Engineer: The target is the ribosomal subunit interface protein from Formosa.

Target sequence: MELQFEYVNIPKNNYFEYLAEEHLNPLAKKFPIVIEAKVLFKVENTSVNIDNVCLINLKTKESSIVVEAHETSIEQAIHKTSKSLENELQNTYKNN

Starting binder sequence: PSIEEEVEDLDGDELEEFAEERDLSEDEAGQVAFAVAEEANEERKRRGGRLSRRQRRKIRVILRLFPSVMRRILRYFGFRLPN

Folding the sequences together gives this model.
């Protein structure tokens, strides 16, 4: 599976890329229609908390699926977006 | 400044002090562990599979401080766990 990474207000981080690979590569094996993913990491300080964002644009042979999560850590945001993608893929392709 | 750049020039004692002086978040602890493992992996590639004592010491420090995440990362790179 092809992965591309983008960072907003946060430096490049190979650990986050490793985490994304660990979550997304199993999805590509389970759903061969998956071609690539573009993963964006963002961290923002708000007046209330630190906003850790992961946005994934998953490209398939038929379309694109976009998911986003805001969590207390980038690790948690990656986990949540990966789970959302799995749910979307299962719902789309379970009755083919 | 990346955390990877901060830990690159540290030896094992300096790395331990670095980790003690900073209150590392979950993400930061993972970043430190990954940076140490990645540095060791690059050294292994250059040296035909061997690690220096310096690299092994840094791995041991991180294994003591952050054992769960470091074991996962070492397996990802294909390292056998150090003694």
């Amino acid at each position: 599976m092809e992965l591309q990474f983008e960072y907003v207000n946060i430096p490049k981080n190979n650990y986050f890329e490793y985490l994304a690979e660990e979550h997304l590569n199993p999805l590509a094996k389970k759903f061969p229609i998956v071609i690539e993913a573009k993963v964006l990491f963002k961290v923002e300080n708000t007046s209330v908390n630190i906003d850790n964002v992961c946005l994934i644009n998953l490209k398939t042979k038929e379309s694109s699926i976009v998911v986003e999560a805001h969590e207390t850590s980038i690790e948690q945001a990656i986990h949540k977006t990966s789970k959302s993608l799995e749910n979307e893929l299962q719902n789309t392709y379970k009755n083919n | 400044p990346s955390i990877e750049e901060e830990v690159e020039d540290l030896d094992g004692d300096e790395l331990e002090e670095f980790a003690e002086e900073r209150d590392l978040s979950e993400d930061e602890a993972g970043q430190v562990a990954f940076a140490v493992a990645e540095e060791a992996n690059e050294e292994r590639k250059r040296r035909g599979g061997r690690l220096s004592r310096r690299q092994r010491r840094k791995i041991r420090v991180i294994l003591r401080l952050f054992p769960s995440v470091m074991r996962r990362i070492l397996r990802y790179f294909g390292f056998r766990l150090p003694n």

Analyst: Every structure and binding outcome here is predicted from modelled target–binder complexes, and none is measured.

Engineer: The first candidate makes the edit G30→P in the binder's third helix. What happens?

Analyst: Computed binding goes down sharply. G30 only grazes the target's Y15, and with proline there the model finds no reliable way to dock the binder. Proline lacks a backbone amide hydrogen and tends to bend helices, so it may distort this one right beside the target. The starting design remains the best design so far.

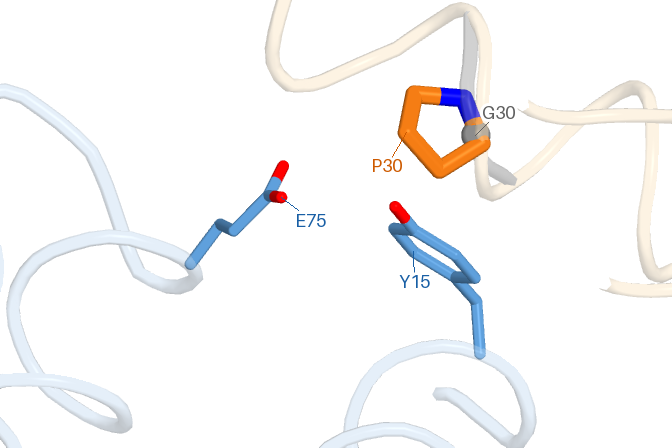
G30→P is overlaid on the earlier design's pose, with the old residue in gray, the new one in orange, and target Y15 and E75 in blue. Each close-up shows one of several predicted models, with close polar atoms joined by dashes; the text follows the consensus of the predictions, so the two can differ.

Engineer: What about V69→F with I73→L, both in the binder's fifth helix?

Analyst: That candidate is far less likely to bind, by the model. V69 originally rests against target Y15, and I73 against target Y15 and Y18. After the edits, the binder's placement is uncertain. Both replacements are still hydrophobic, which suggests that shape matters around these tyrosines, though either edit could be responsible.

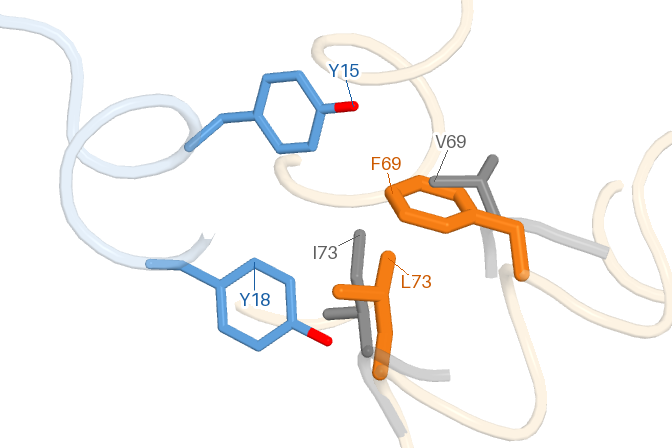
V69→F and I73→L are shown with target Y15 and Y18.

Engineer: And G30→I with Q31→A, neighbors in the third helix?

Analyst: Computed binding falls steeply, and no dependable complex emerges. Q31 lies against target N13 and Y15, which alanine may be too short to reach. Isoleucine also puts a branched side chain where glycine has none, possibly crowding Y15. The two effects can't be separated here.

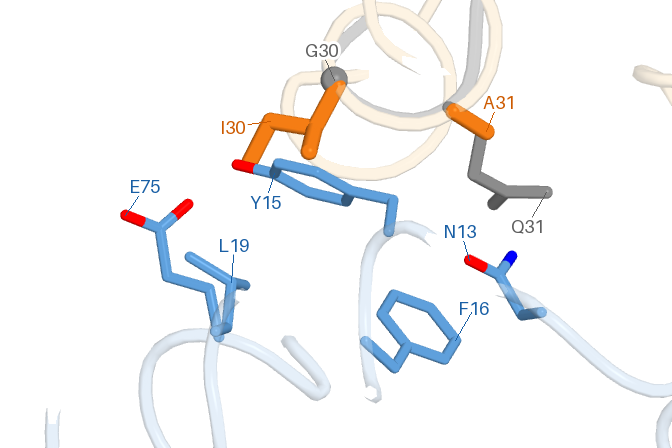
G30→I and Q31→A are overlaid on the earlier pose, with target N13, Y15, F16, L19 and E75.

Engineer: How does D27→E in the third helix fare alongside R72→F in the fifth?

Analyst: Computed binding goes down. D27 sits against target F16, S73 and I74 and hydrogen-bonds to the backbone of I74 and E75. Glutamate keeps those bonds but packs only against F16. Binder position 72 just brushes target Y18 with either side chain. Elsewhere, binder Q31 loses target N13, and binder V69 and I73 lose target Y15, so the binder may have shifted.

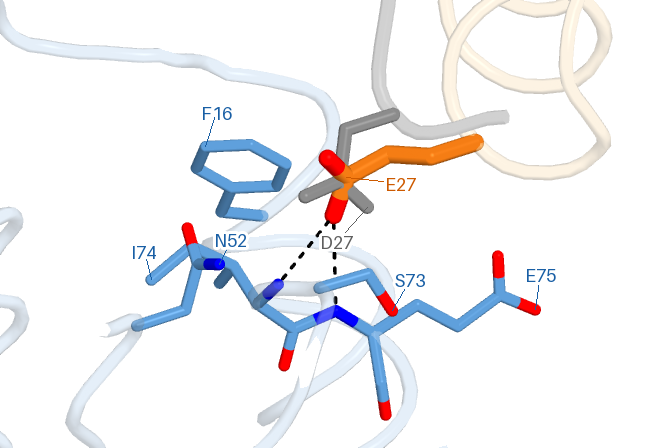
D27→E is shown with target F16, N52, S73, I74 and E75.

Engineer: Suppose the edits are Q31→N and I73→V.

Analyst: By the model, the binder becomes less likely to bind. Each side chain is a carbon smaller. N31 only skims target N13 and Y15, while V73 keeps target Y18 but gives up Y15. The hydrogen bond from binder E38 to target N14 also disappears. Looser packing around Y15 is a plausible cause.

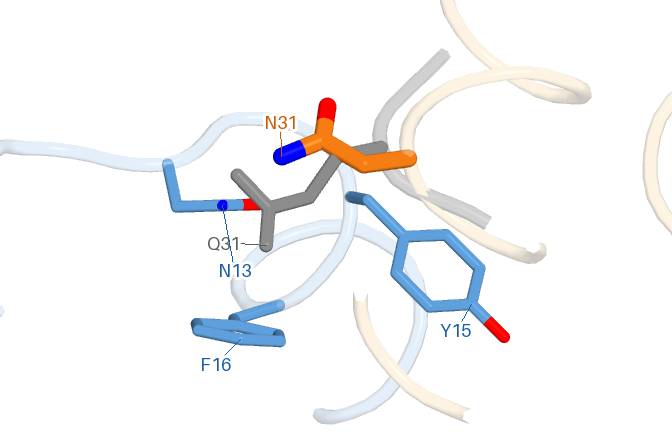
Q31→N appears with target N13, Y15 and F16.

Engineer: What does D27→L do by itself?

Analyst: It sends computed binding far down, leaving no trustworthy docked arrangement. Leucine branches much like aspartate but cannot accept hydrogen bonds. Target I74 and E75 lie at the start of a helix, where backbone amides typically need partners, so the edit probably removes a polar anchor. The starting design is still the best design so far.

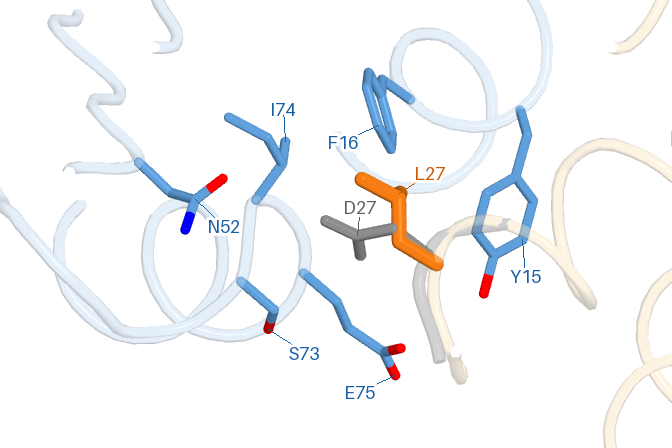
D27→L is overlaid on the earlier pose, with target Y15, F16, N52, S73, I74 and E75.

Engineer: Next is D27→E paired with Q31→V.

Analyst: Computed binding goes up, and this becomes the best design so far. E27 keeps the hydrogen bonds to the target backbone and packs against target F16, S73, I74 and now E75. V31 gives up target N13 but stays against Y15, where a compact hydrophobic side chain may suit the aromatic ring. D27→E also appears in a losing pair, which hints that valine matters, but neither edit is tested alone. Both carry forward.

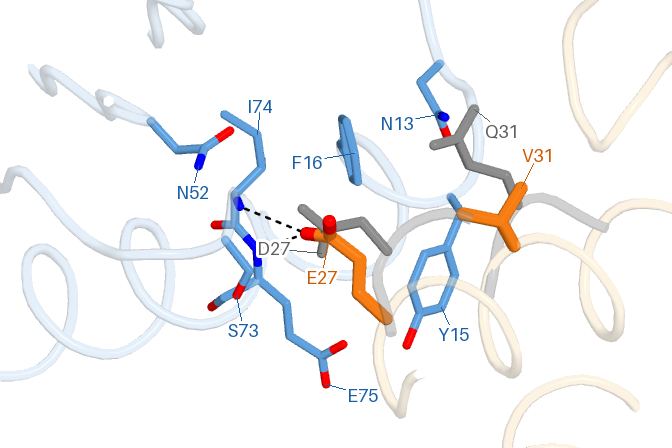
D27→E and Q31→V are shown with target N13, Y15, F16, S73, I74 and E75.

Engineer: From that design, what about E26→N in the third helix, plus I73→V?

Analyst: The model makes this candidate much less likely to bind. Asparagine removes a negative charge near the target's acidic E75, but makes little contact with it. V73 again holds target Y18 and loses Y15. Any relief from repulsion seems to be outweighed, although these modest contact changes don't fully explain so large a drop.

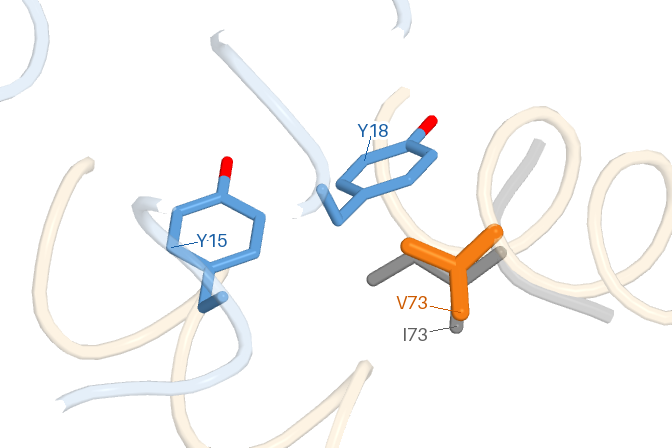
I73→V appears with target Y15 and Y18.

Engineer: And E27→D together with G30→A?

Analyst: Computed binding drops a long way. E27 holds the target backbone beforehand, but the new complex is too uncertain for its contacts to be read. Aspartate makes those same hydrogen bonds in the starting design, so suspicion falls on alanine. Even a methyl group may be too much beside target Y15.

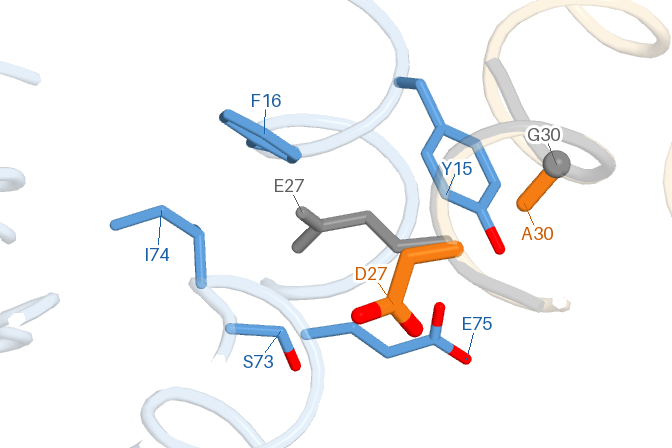
E27→D and G30→A are overlaid on the earlier pose, with target Y15, F16, S73, I74 and E75.

Engineer: What comes of G30→Y with I73→F?

Analyst: A large fall in computed binding, with no settled position for the binder. G30 and I73 both border target Y15, and I73 also meets Y18. Aromatic rings can stack with tyrosines when there is room, but these may simply crowd them.

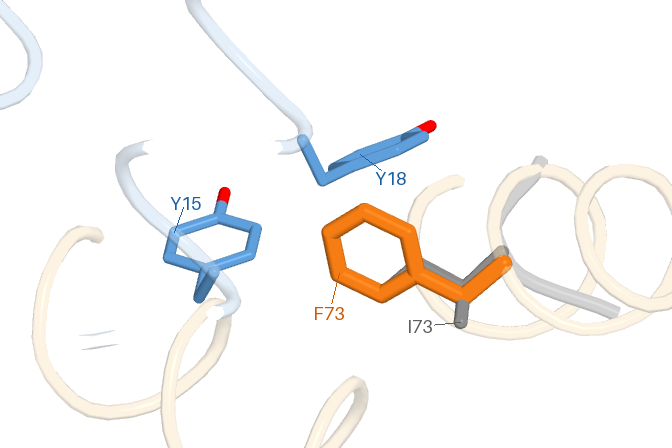
I73→F is overlaid on the earlier pose, with target Y15 and Y18.

Engineer: And I73→F alone?

Analyst: It too is far less likely to bind, by the model, so this edit is damaging even with G30 intact. Isoleucine's fit against target Y15 and Y18 gives way to an unresolved complex. Leucine and valine at binder position 73 also occur only in losing candidates, suggesting that both isoleucine's size and its branching suit the site.

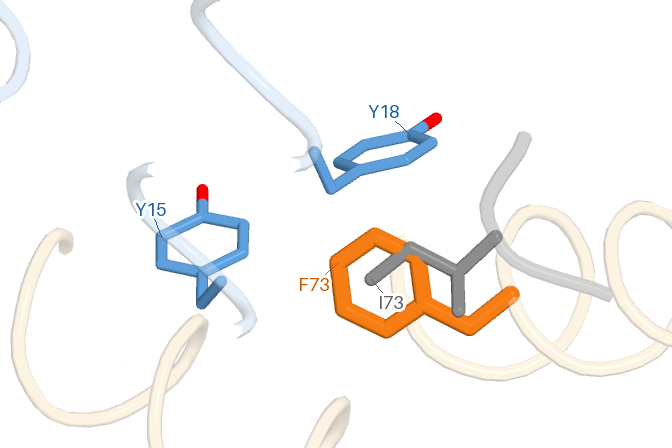
I73→F is shown with target Y15 and Y18.

Engineer: How about E26→N with V31→H?

Analyst: Computed binding declines. N26 has no lasting contact with the target. H31 keeps valine's contact with target Y15, adds F16 and hydrogen-bonds to E75. Meanwhile, binder E27 gains a hydrogen bond to target S73 but loses its packing against F16 and S73 and its bond to the I74 backbone. The new contacts may not repay the disturbance to that anchor.

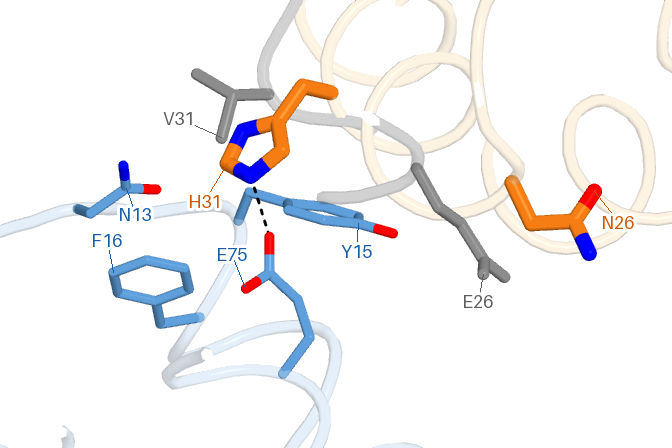
V31→H and E26→N appear with target N13, Y15, F16 and E75.

Engineer: What if G30→Y is combined with V31→L?

Analyst: Computed binding goes down heavily, and the model cannot place the binder with confidence. G30 and V31 present a low surface to target Y15. Enlarging both could hold the third helix away from it, though this pair says little about leucine alone. The best design so far still carries E27 and V31.

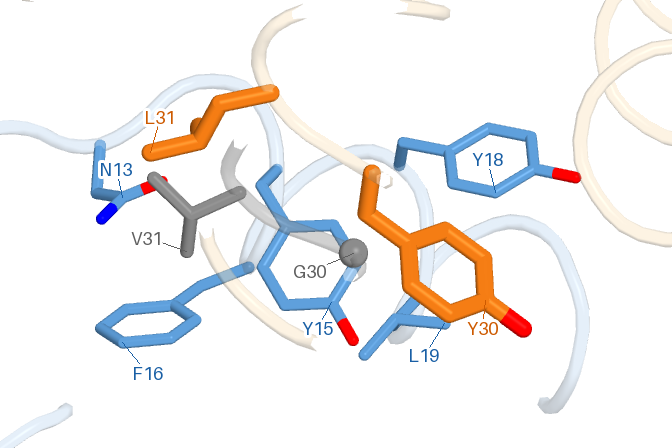
G30→Y and V31→L are shown with target N13, Y15, F16, Y18 and L19.

Engineer: What about E27→D with V69→K?

Analyst: This candidate is more likely to bind, by the model. V69 hardly reaches target Y15 in the preceding design, whereas K69 forms a salt bridge with target E75. D27 keeps the backbone hydrogen bonds, though it stops packing against E75 and puts its own negative charge nearby. Binder E26 now packs against E75 and hydrogen-bonds to target S73 and Q76. Lysine plausibly offsets this cluster of acids, but its share of the gain isn't isolated. The best design so far now has D27, V31 and K69.

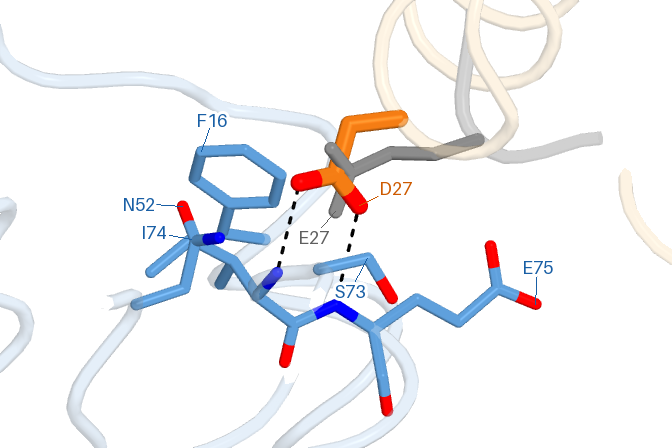
E27→D is shown with target F16, N52, S73, I74 and E75.

Engineer: On that design, what do D27→L and E38→L do, both in the third helix?

Analyst: They bring computed binding down sharply, and no credible complex is predicted. Leucine side chains can replace neither D27's hydrogen bonds to the target backbone nor E38's to target N14. D27→L alone is already very costly in the starting design, so the effect of E38→L remains unclear.

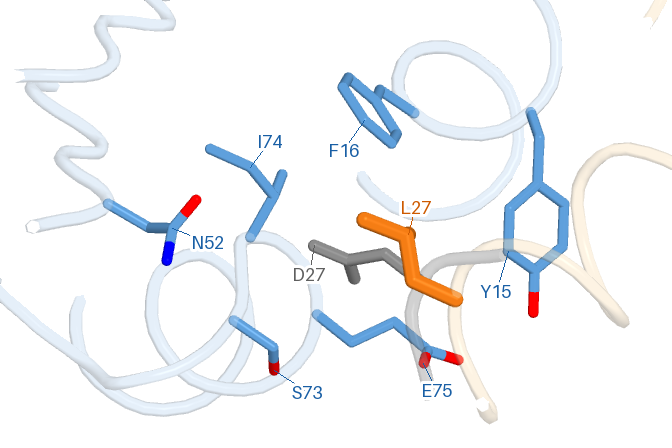
D27→L appears with target Y15, F16, N52, S73, I74 and E75.

Engineer: And E26→N with D27→V?

Analyst: By the model, binding becomes much less likely. N26 hydrogen-bonds to target E75, but glutamate's bonds to S73 and Q76 are gone. V27 touches only target F16 and has no hold on the backbone. Removing acids near E75 should ease repulsion, yet their hydrogen bonds appear to be worth more.

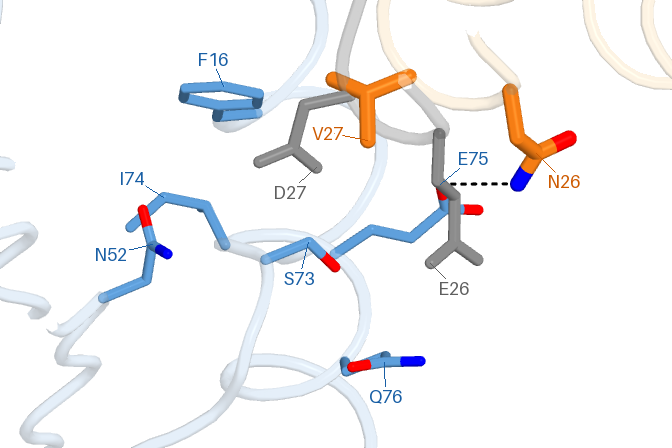
E26→N and D27→V are shown with target F16, N52, S73, I74, E75 and Q76.

Engineer: What happens with E4→D, in the binder's first helix?

Analyst: Computed binding rises. Either acid hydrogen-bonds to target N13, but with aspartate, binder V31 also packs against N13. The shorter side chain may let that target loop settle closer to the third helix. As the only edit, it earns the credit, and D4 joins the best design so far.

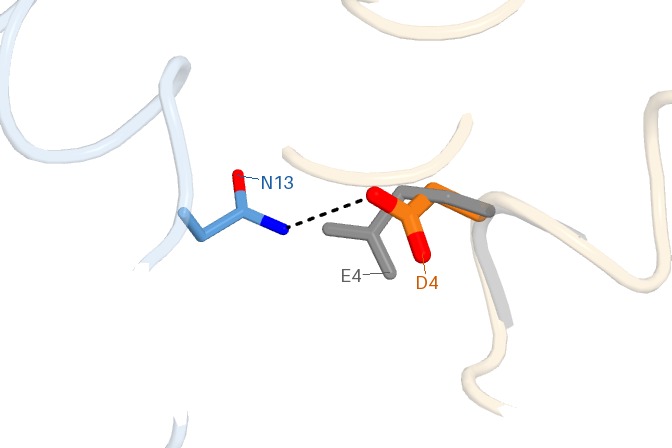
E4→D is shown with target N13.

Engineer: How does G30→Y fare alone?

Analyst: Computed binding plunges. Glycine's light touch on target Y15 is replaced by a complex the model cannot resolve. Every candidate with proline, isoleucine, alanine or tyrosine at binder position 30 behaves this way. Glycine probably helps by leaving room, so a residue with little contact can still matter greatly.

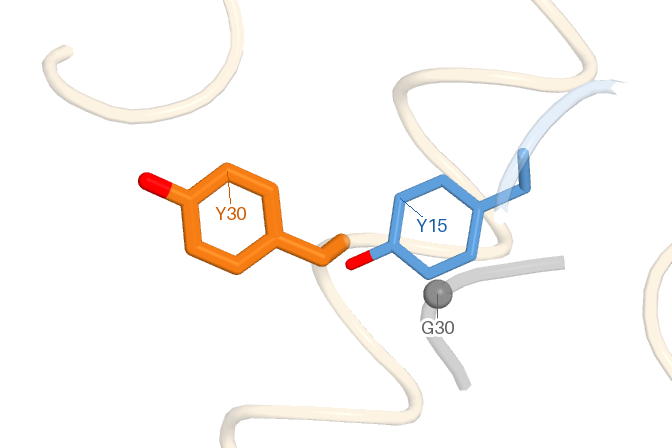
G30→Y appears with target Y15.

Engineer: What about E26→R with E38→K?

Analyst: That pair is less likely to bind, by the model. R26 lies against target E75 and Q76 without forming a salt bridge, and glutamate's hydrogen bonds to S73 and Q76 are lost. K38 only grazes target N14, to which E38 hydrogen-bonds. Binder D4 and V31 also lose target N13. A positive charge near E75 apparently needs suitable geometry to help, though either edit could drive the loss. Neither is kept.

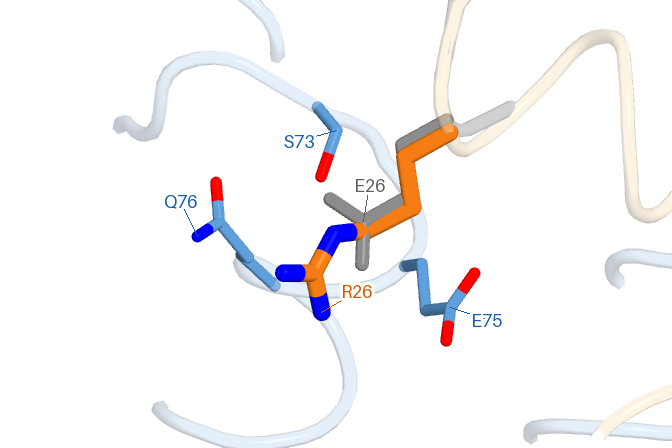
E26→R is shown with target S73, E75 and Q76.

Engineer: Which design is best overall?

Analyst: The one carrying E4→D, Q31→V and V69→K, with position 27 back at its original aspartate. Its computed binding is far above the starting design's, and its interface is predicted with confidence.

Final binder sequence: PSIDEEVEDLDGDELEEFAEERDLSEDEAGVVAFAVAEEANEERKRRGGRLSRRQRRKIRVILRLFPSKMRRILRYFGFRLPN

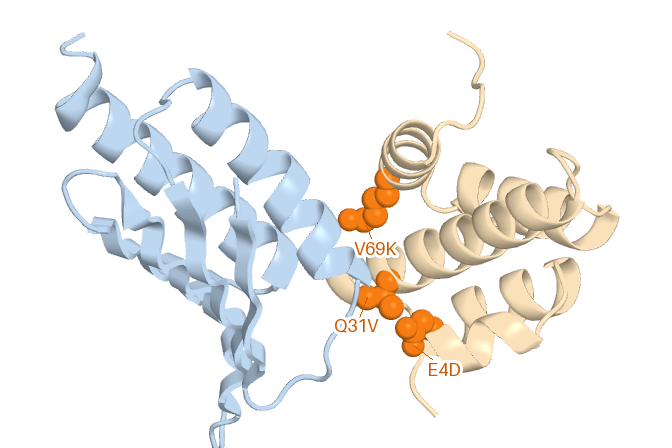
The whole final complex shows the target in pale blue and the binder in pale orange, with side chains that differ from the start as orange spheres.

Engineer: So what does this target want from a binder?

Analyst: Around target S73 to Q76, the predictions favor a polar network. Binder position 27 needs an acid, aspartate or glutamate, to hydrogen-bond to the backbone of target I74 and E75. Beside it, binder E26 bonds to target S73 and Q76, while a lysine at binder position 69 pairs with E75.

Around target Y15 and Y18, they favor closely fitted hydrophobic packing, with binder G30 leaving space, a compact valine at 31 and isoleucine at 73 spanning both rings. Binder F34 lies against target N14, Y15 and Y18, and binder Y76 against Y18, though neither is varied. Binder D4 and E38 add hydrogen bonds to target N13 and N14, respectively.

The predictions argue against replacing binder G30, putting a hydrophobic residue at 27 or reshaping I73. With less certainty, because those edits come only in pairs, they also disfavor neutralizing or reversing the binder's acids at 26 and 38.